The starting design was a nanobody seated against a largely helical face of the anti-sigma factor antagonist from Dactylosporangium.

Target sequence: MGDAMVRTTRSGDALVVEVLGPLEAATVGALRSVVLDTIDAQRPAVLTVDLRRVPFMDSIGIGTLVAINNKTRDVGGRMEVRSPSPFVHRLLQVTGLTELFGLPDLPVDAPVSGAGVILPQQ

Starting nanobody: QVQLQESGGGLVQPGGSLRLSCAASGSTSSIDFMGWYRQVPGKERELVATIFPGGVTAFADSARGRFTISRGNAKNTVYLQMNNLKPEDTAVYYCWSFIDIFALEDTWGQGTQVTVSS

Predicted structure:
Amino acid sequence: MGDAMVRTTRSGDALVVEVLGPLEAATVGALRSVVLDTIDAQRPAVLTVDLRRVPFMDSIGIGTLVAINNKTRDVGGRMEVRSPSPFVHRLLQVTGLTELFGLPDLPVDAPVSGAGVILPQQ
Amino acid sequence: QVQLQESGGGLVQPGGSLRLSCAASGSTSSIDFMGWYRQVPGKERELVATIFPGGVTAFADSARGRFTISRGNAKNTVYLQMNNLKPEDTAVYYCWSFIDIFALEDTWGQGTQVTVSS
């Protein structure tokens, strides 16, 4: 797998970072380095992290999003997240990060099964 | 099973400092991140701080700049250093962690009272 882990697109003062594939321990190192360097170089007013191609995320992946958010703040910008899968969205919600990342909370009236919440609905 | 035990709460004057501790015990191999919430009676719990693998931290705006969060050497203990405390920081502080990220299963401590008052 020699595929790029991230694709960046600049539009004016905005930067879009598209994450390509799972965001987990094995994948975050090079991605984090590239994204943080890009933020330093471009100092975007708005950074959007697009998660539409992220099927899976673990706690190290969540921490990487937080690191990107912290860096964006350090250079004077703001970060938001878009297009998380239902599983990733719920993960961000239960860890208390939806507001930080500009996402709405999902309704909590539907039960969430540990093994099958996302899989049975796919 | 994972159990979380908080300590370090108490009464402090405005401008003072407290250090909260949270120790995890039991089947702790899957604990990669831990954090702190707080709750004022009658209100919803709010995030205070979280520490992630690699030492990355997140803070609520109300805590940023005054609070720090760190891990102990064994990685099963987390500390919340609270400086320049204000009456608005008065709450029950809960340690929190995920047990199983795929099951979206978390665990909470019993809480420790922090009171900031003259």

All structures and binding effects described here were computed, and none is an experimental result. Numbering is sequential along each chain and follows no antibody scheme.

The binder's CDR2 laid Phe52, Pro53, Val56 and Ala58 along the target helix bearing Ser59, Ile60, Ile62, Gly63, Val66 and Ala67. In CDR1, Asp32 and Phe33 met target Ser59, while CDR3 reached target Phe56, Asp58, Arg90, Leu91, Val94 and Thr95. Framework Asp61 formed a salt bridge with target Arg73.

## Mutant 1: CDR2

Phe52Trp+Pro53Leu ranked far lower than the starting design. The complex could not be placed reliably, so no contacts explain this, although both larger side chains may have crowded the target helix.

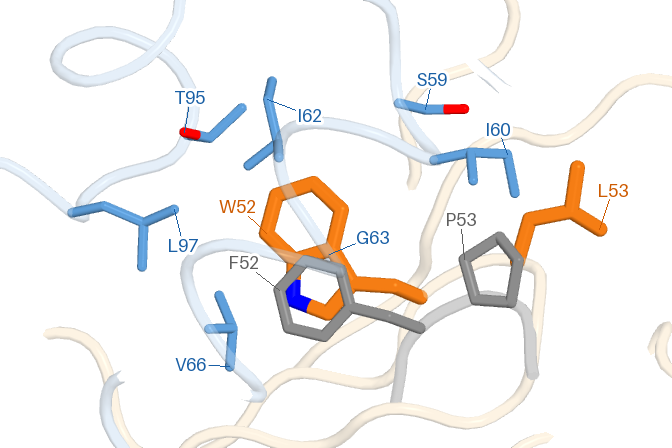
Phe52Trp+Pro53Leu near target Ser59, Ile60, Ile62 and Val66, with old side chains gray, new ones orange and target residues blue. Each close-up shows one of several predicted models, with close polar atoms joined by dashes; a bond that most other predictions lack is treated as absent in the text.

## Mutant 2: CDR2

Pro53Phe+Val56His was strongly disfavored by the calculation. Aromatic rings replaced compact side chains that had rested on target Ser59, Ile60, Val66 and Ala67, but no dependable binding geometry emerged to show why.

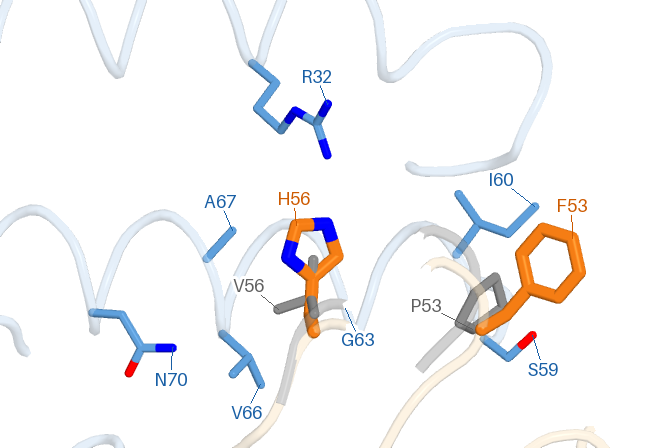
Pro53Phe+Val56His beside target Ser59, Ile60, Val66 and Ala67.

## Mutant 3: CDR3

Trp96Phe+Phe102Arg ranked far higher and became the incumbent. Phe96 gave up the contact with target Thr95. Arg102 still lay against target Phe56 and added target Phe87, a salt bridge to target Glu24 and a hydrogen bond to the target's Met57 backbone. The binder shifted, bonding its Tyr37 to the backbone of target Gly96. Neither change can be credited separately.

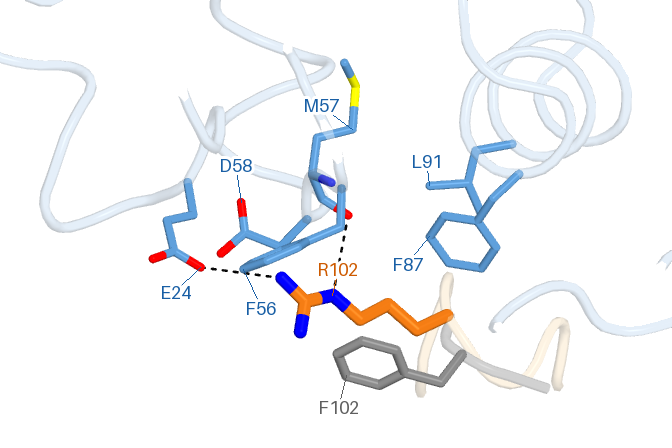
Phe102Arg among target Glu24, Phe56, Met57 and Phe87.

## Mutant 4: CDR2 and CDR3

Ala58Trp+Arg102Lys was predicted to be severely damaging. Trp58 reached beyond target Val66 to Leu97 and Leu100, while Lys102 kept the salt bridge but left target Phe56 and Phe87. Binder Tyr37 lost backbone hydrogen bonds and binder Asp61 its salt bridge, suggesting that added bulk disturbed the seating.

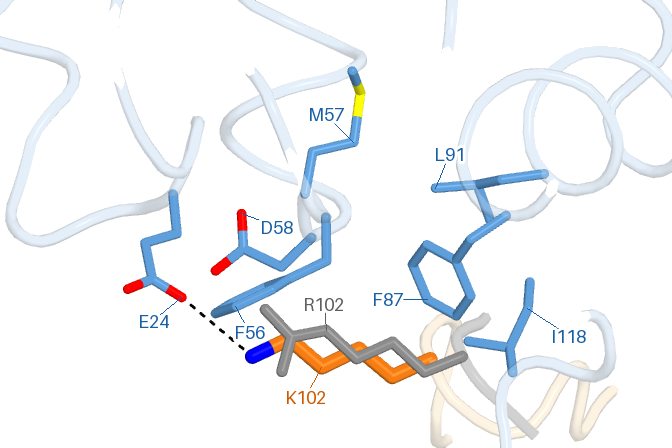
Arg102Lys near target Glu24, Phe56, Asp58 and Phe87.

## Mutant 5: CDR3

Phe98Met+Asp106Gly gave a better predicted binder and was carried forward. Phe98 had rested on target Val94, which Met98 only grazed, and Gly106 brushed the target's tail. The binder moved again, bringing its Tyr37 onto target Thr95 and its Leu104 onto target Phe87. That resettling may have mattered more than the new residues' own contacts.

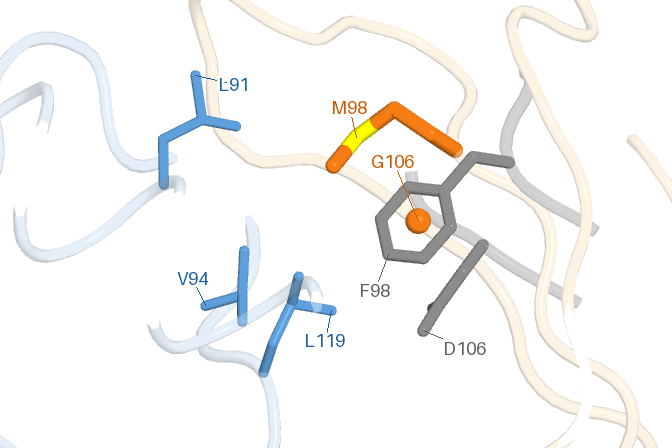
Phe98Met+Asp106Gly with target Leu91, Val94 and Leu119.

## Mutant 6: CDR2 and CDR3

Thr50Leu+Pro53Asn+Phe96Asp ranked lower than the incumbent. Leu50 gained target Leu97, but Asn53 let go of target Ser59 and Ile60, and Asp96 of target Leu119. Trading nonpolar contacts for polar side chains without steady partners probably outweighed the gain.

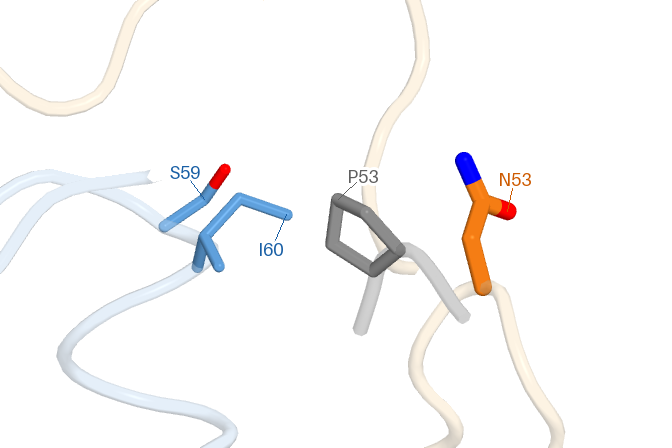
Pro53Asn beside target Ser59 and Ile60.

## Mutant 7: CDR1 and CDR3

The calculation strongly disfavored Phe33Arg+Phe96Trp. Arg33 hydrogen-bonded to target Thr95 but lost target Ser59, while Trp96 exchanged target Leu119 for Thr95 and Pro120. A hydrogen bond may have been poor compensation for putting a charge where a nonpolar ring had sat.

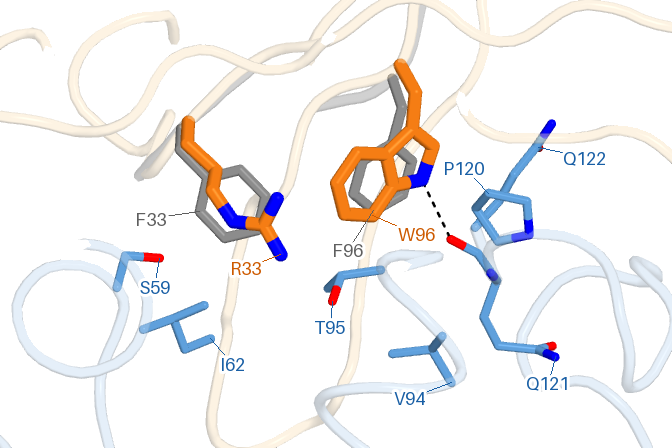
Phe33Arg+Phe96Trp near target Ser59, Thr95 and Pro120.

## Mutant 8: CDR1 and CDR3

Phe33Tyr+Phe96Trp was a poorer predicted binder than the incumbent. Tyr33 kept target Thr95 but not Ser59, and Trp96 met target Pro120. Since the previous mutant shared Trp96, the smaller setback suggests that tyrosine suited position 33 better than arginine did.

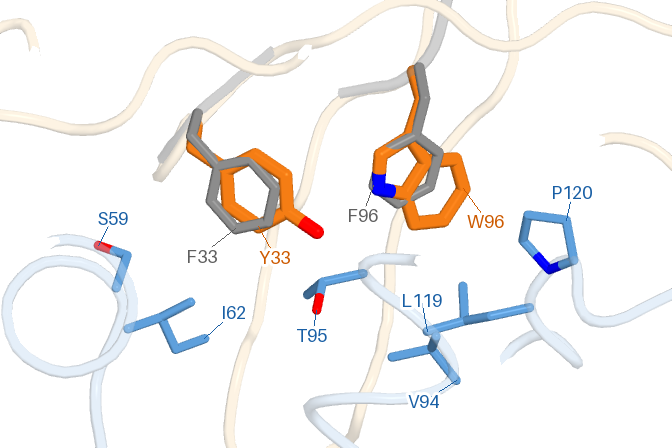
Phe33Tyr+Phe96Trp near target Ser59, Thr95, Leu119 and Pro120.

## Mutant 9: CDR2 and CDR3

Phe52Thr+Ala103Lys+Glu105Thr ranked far lower. Thr52 lost the ring's hold on target Ile62, Gly63 and Val66, and neighboring binder Pro53 also came off the helix. The two CDR3 positions had only skimmed the target, making position 52 the likeliest cause.

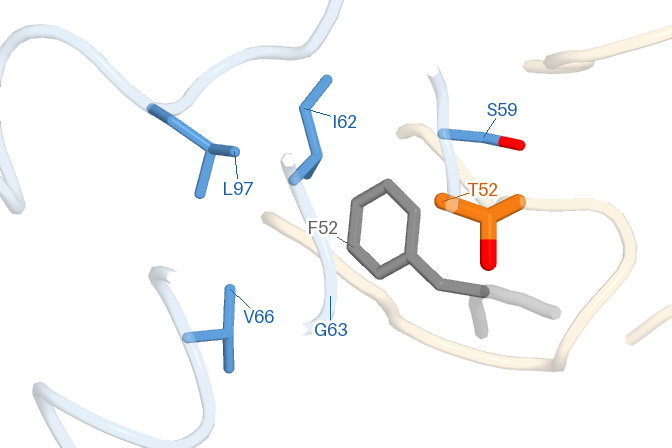
Phe52Thr opposite target Ile62, Gly63 and Val66.

## Mutant 10: CDR2

Phe52Ser+Phe59Lys was predicted to be highly damaging. Ser52 made no lasting contact, and Lys59 lost a faint one with target Leu100. Target Gly63, having no side chain, probably leaves a hollow that a phenyl ring covers and a small polar residue cannot.

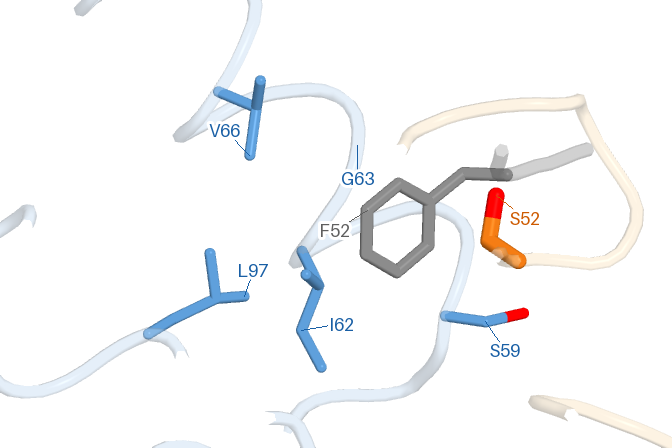
Phe52Ser opposite target Ile62, Gly63 and Val66.

## Mutant 11: CDR2 and CDR3

Ala58His+Phe96Tyr made a much poorer predicted binder. Like tryptophan earlier, His58 added target Leu97 and Leu100 while a framework contact disappeared, here binder Leu47 against target Gly96. Tyr96 only grazed target Ile118. A ring at position 58 may wedge the framework away.

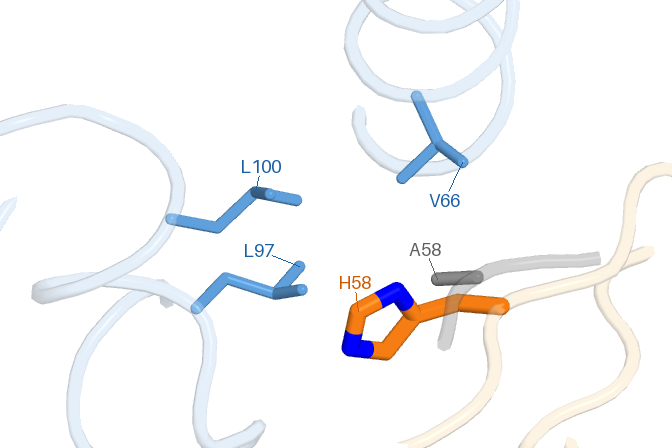
Ala58His near target Val66, Leu97 and Leu100.

## Mutant 12: CDR2 and CDR3

Pro53Phe+Ile101Gly+Glu105Asp was heavily disfavored by the calculation. Phe53 and Asp105 found no steady partners, and Gly101 lacked the side chain that had lain against target Asp58, Ser59 and Leu91. Binder Ala103 picked up target Leu91, apparently without making up for the lost packing.

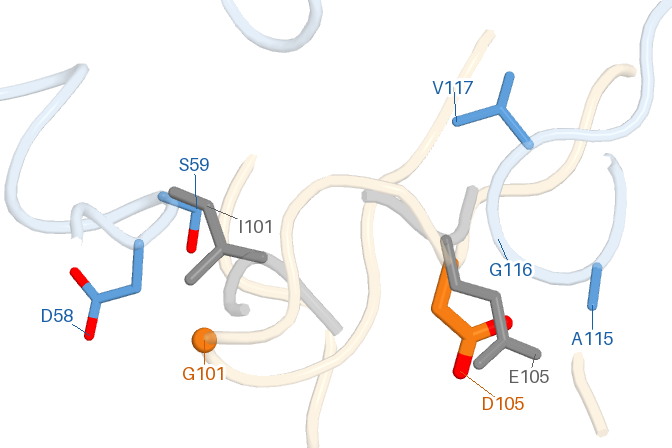
Ile101Gly+Glu105Asp near target Asp58, Ser59 and Val117, with the old binder overlaid on the new pose.

## Mutant 13: CDR2 and CDR3

Phe59Tyr+Arg102Glu+Gly106Asn was predicted to be tolerated, ranking about level, and the incumbent stayed. Tyr59 and Asn106 made only glancing contacts, while Glu102 rested on target Phe56 as arginine had. The incumbent's Arg102 no longer bridged to target Glu24, which may explain why reversing the charge mattered little.

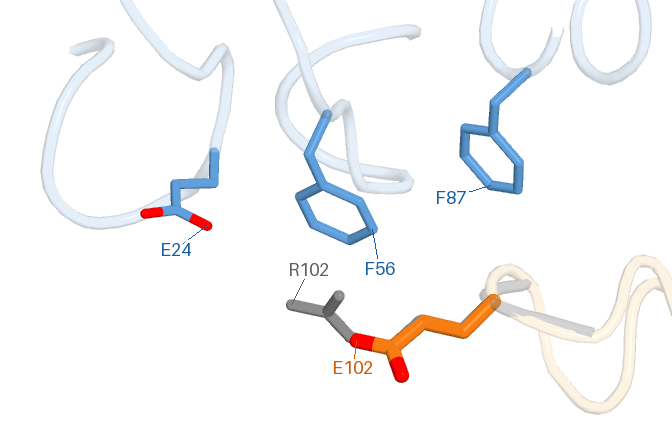
Arg102Glu with target Glu24, Phe56 and Phe87.

## Mutant 14: CDR1 and CDR2

Asp32Leu+Phe33Tyr+Pro53Phe ranked far lower. All three positions lost target Ser59, including the hydrogen bond from Asp32, although Tyr33 kept target Thr95 and Phe53 kept target Ile60. Loosening this end of the helix was a plausible cause.

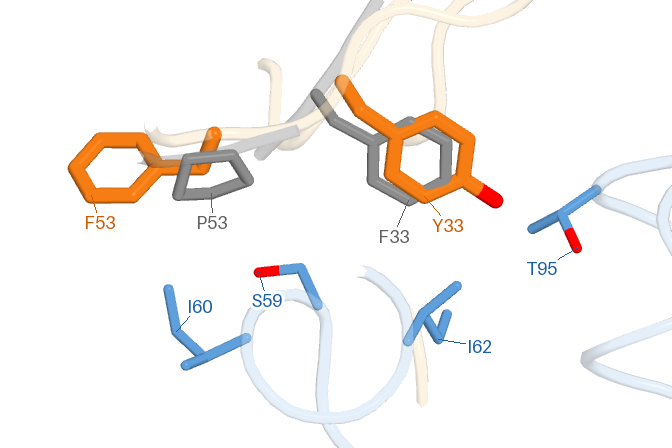
Phe33Tyr+Pro53Phe around target Ser59, Ile60 and Thr95.

## Mutant 15: CDR2 and CDR3

With Val56Leu+Arg102Ile, the design became a much poorer predicted binder. Leu56 retained target Gly63 and Ala67 but lost Val66, and binder Phe33 left target Ser59. Ile102 still met target Phe56, so a poor fit of the longer leucine seems the likelier explanation.

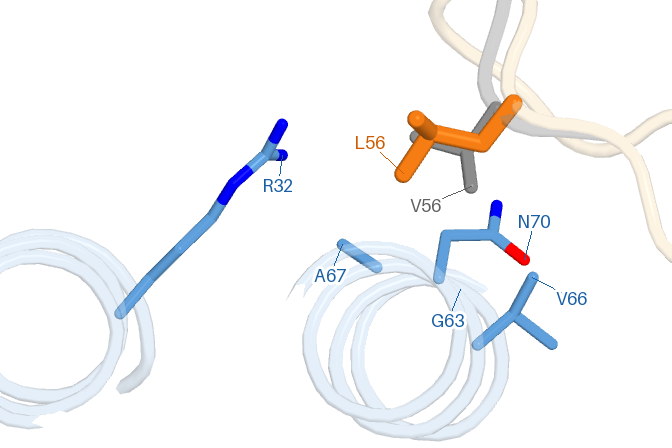
Val56Leu against target Gly63, Val66 and Ala67.

## Mutant 16: CDR3

Arg102Thr+Glu105Phe ranked about even with the incumbent and was not kept. Thr102 held target Phe56 and added Asp58 and Phe87, while Phe105 found no regular partner. Packing gained elsewhere, alongside the loss of target Ser59 by binder Phe33, brought no net benefit.

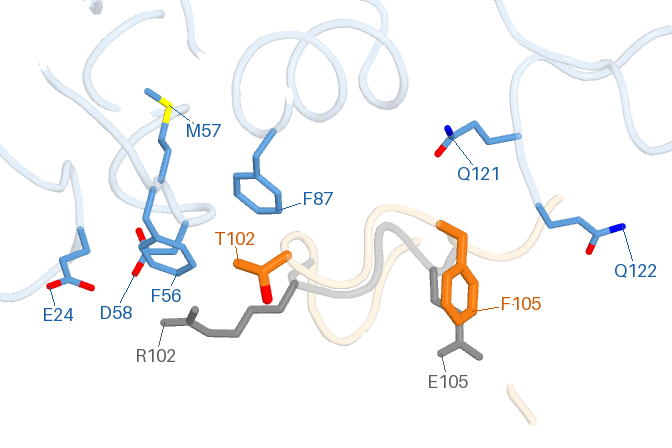
Arg102Thr+Glu105Phe with target Phe56, Asp58 and Phe87.

## Mutant 17: CDR1 and CDR3

Asp32Leu+Phe96Trp+Leu104Phe was predicted to be advantageous and became the incumbent. Phe104 kept target Phe87, Arg90 and Leu91 and exchanged target Val112 for Val94, plausibly covering this largely nonpolar helix face better. Trp96 returned to target Thr95, binder Phe33 gained target Ile62, and Leu32 gave up the hydrogen bond to target Ser59. The three contributions were not separated.

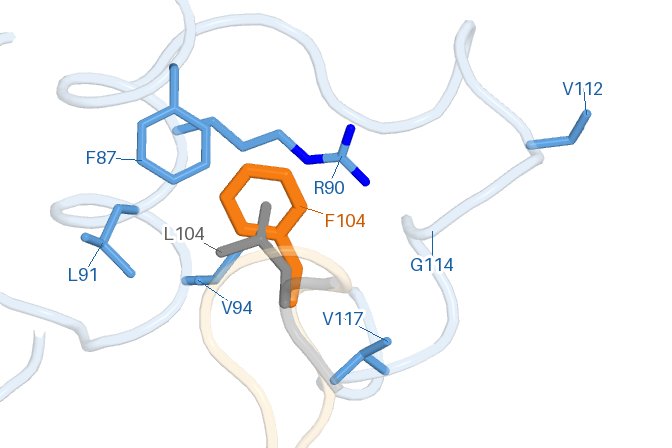
Leu104Phe against target Phe87, Arg90, Leu91 and Val94.

## Mutant 18: CDR2

The calculation strongly disfavored Val56Tyr+Phe59Leu. Tyr56 gained a hydrogen bond to target Arg32 but lost target Val66, as leucine had, and Leu59 no longer brushed target Leu100. The new bond apparently could not replace valine's close fit.

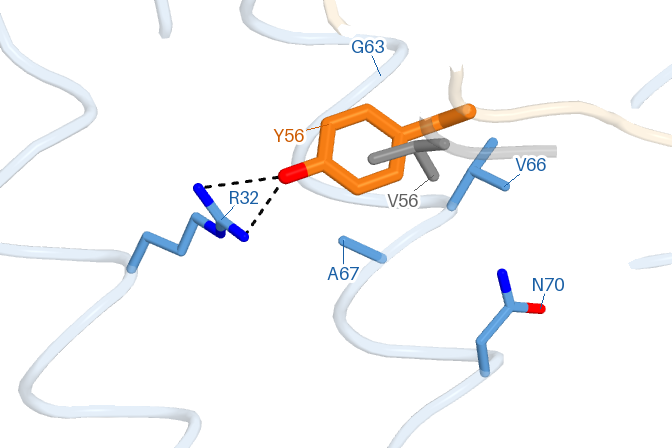
Val56Tyr near target Arg32, Gly63, Val66 and Ala67.

## The resulting design

The best design was mutant 17, which ranked far higher than the start and had a confidently predicted interface. It carried Asp32Leu+Phe98Met+Phe102Arg+Leu104Phe+Asp106Gly, with position 96 restored to tryptophan.

Final sequence: QVQLQESGGGLVQPGGSLRLSCAASGSTSSILFMGWYRQVPGKERELVATIFPGGVTAFADSARGRFTISRGNAKNTVYLQMNNLKPEDTAVYYCWSMIDIRAFEGTWGQGTQVTVSS

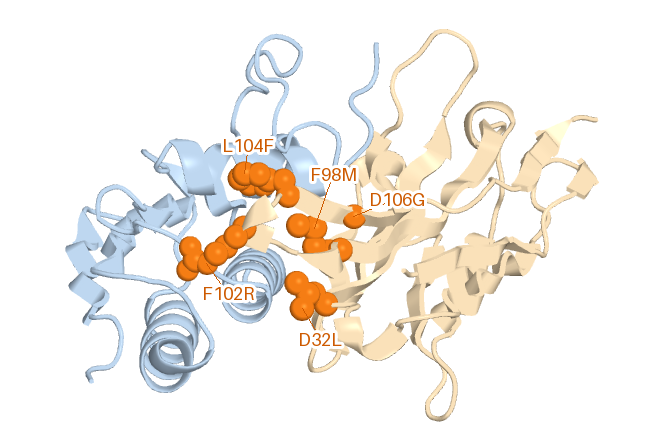
The whole final complex, with the target pale blue, the binder pale orange and side chains that differ from the start as orange spheres.

## What the target wants

The predictions favored a close, mostly nonpolar fit along the target helix from Ser59 to Ala67. On the binder, that meant phenyl rings at 33 and 52 and compact Pro53, Val56 and Ala58. Every mutant that altered one of these ranked lower, although each carried more than one change. The predictions argued against small polar residues or tryptophan at 52, polar groups at 33, and extra bulk at 53, 56 or 58, even where new contacts appeared.

On the target's Phe87 to Gly96 stretch, the favored design placed hydrophobic Trp96, Ile101 and Phe104, with framework Tyr37 hydrogen-bonding to the target backbone. Binder Thr57 and Asp61 supplied polar links to target Asn70 and Arg73.

Every improvement included CDR3 changes, making that loop the most promising place for variation. Binder position 102 appeared permissive: arginine, glutamate and threonine all met target Phe56 in similarly ranked designs, so keeping that contact may matter more than charge.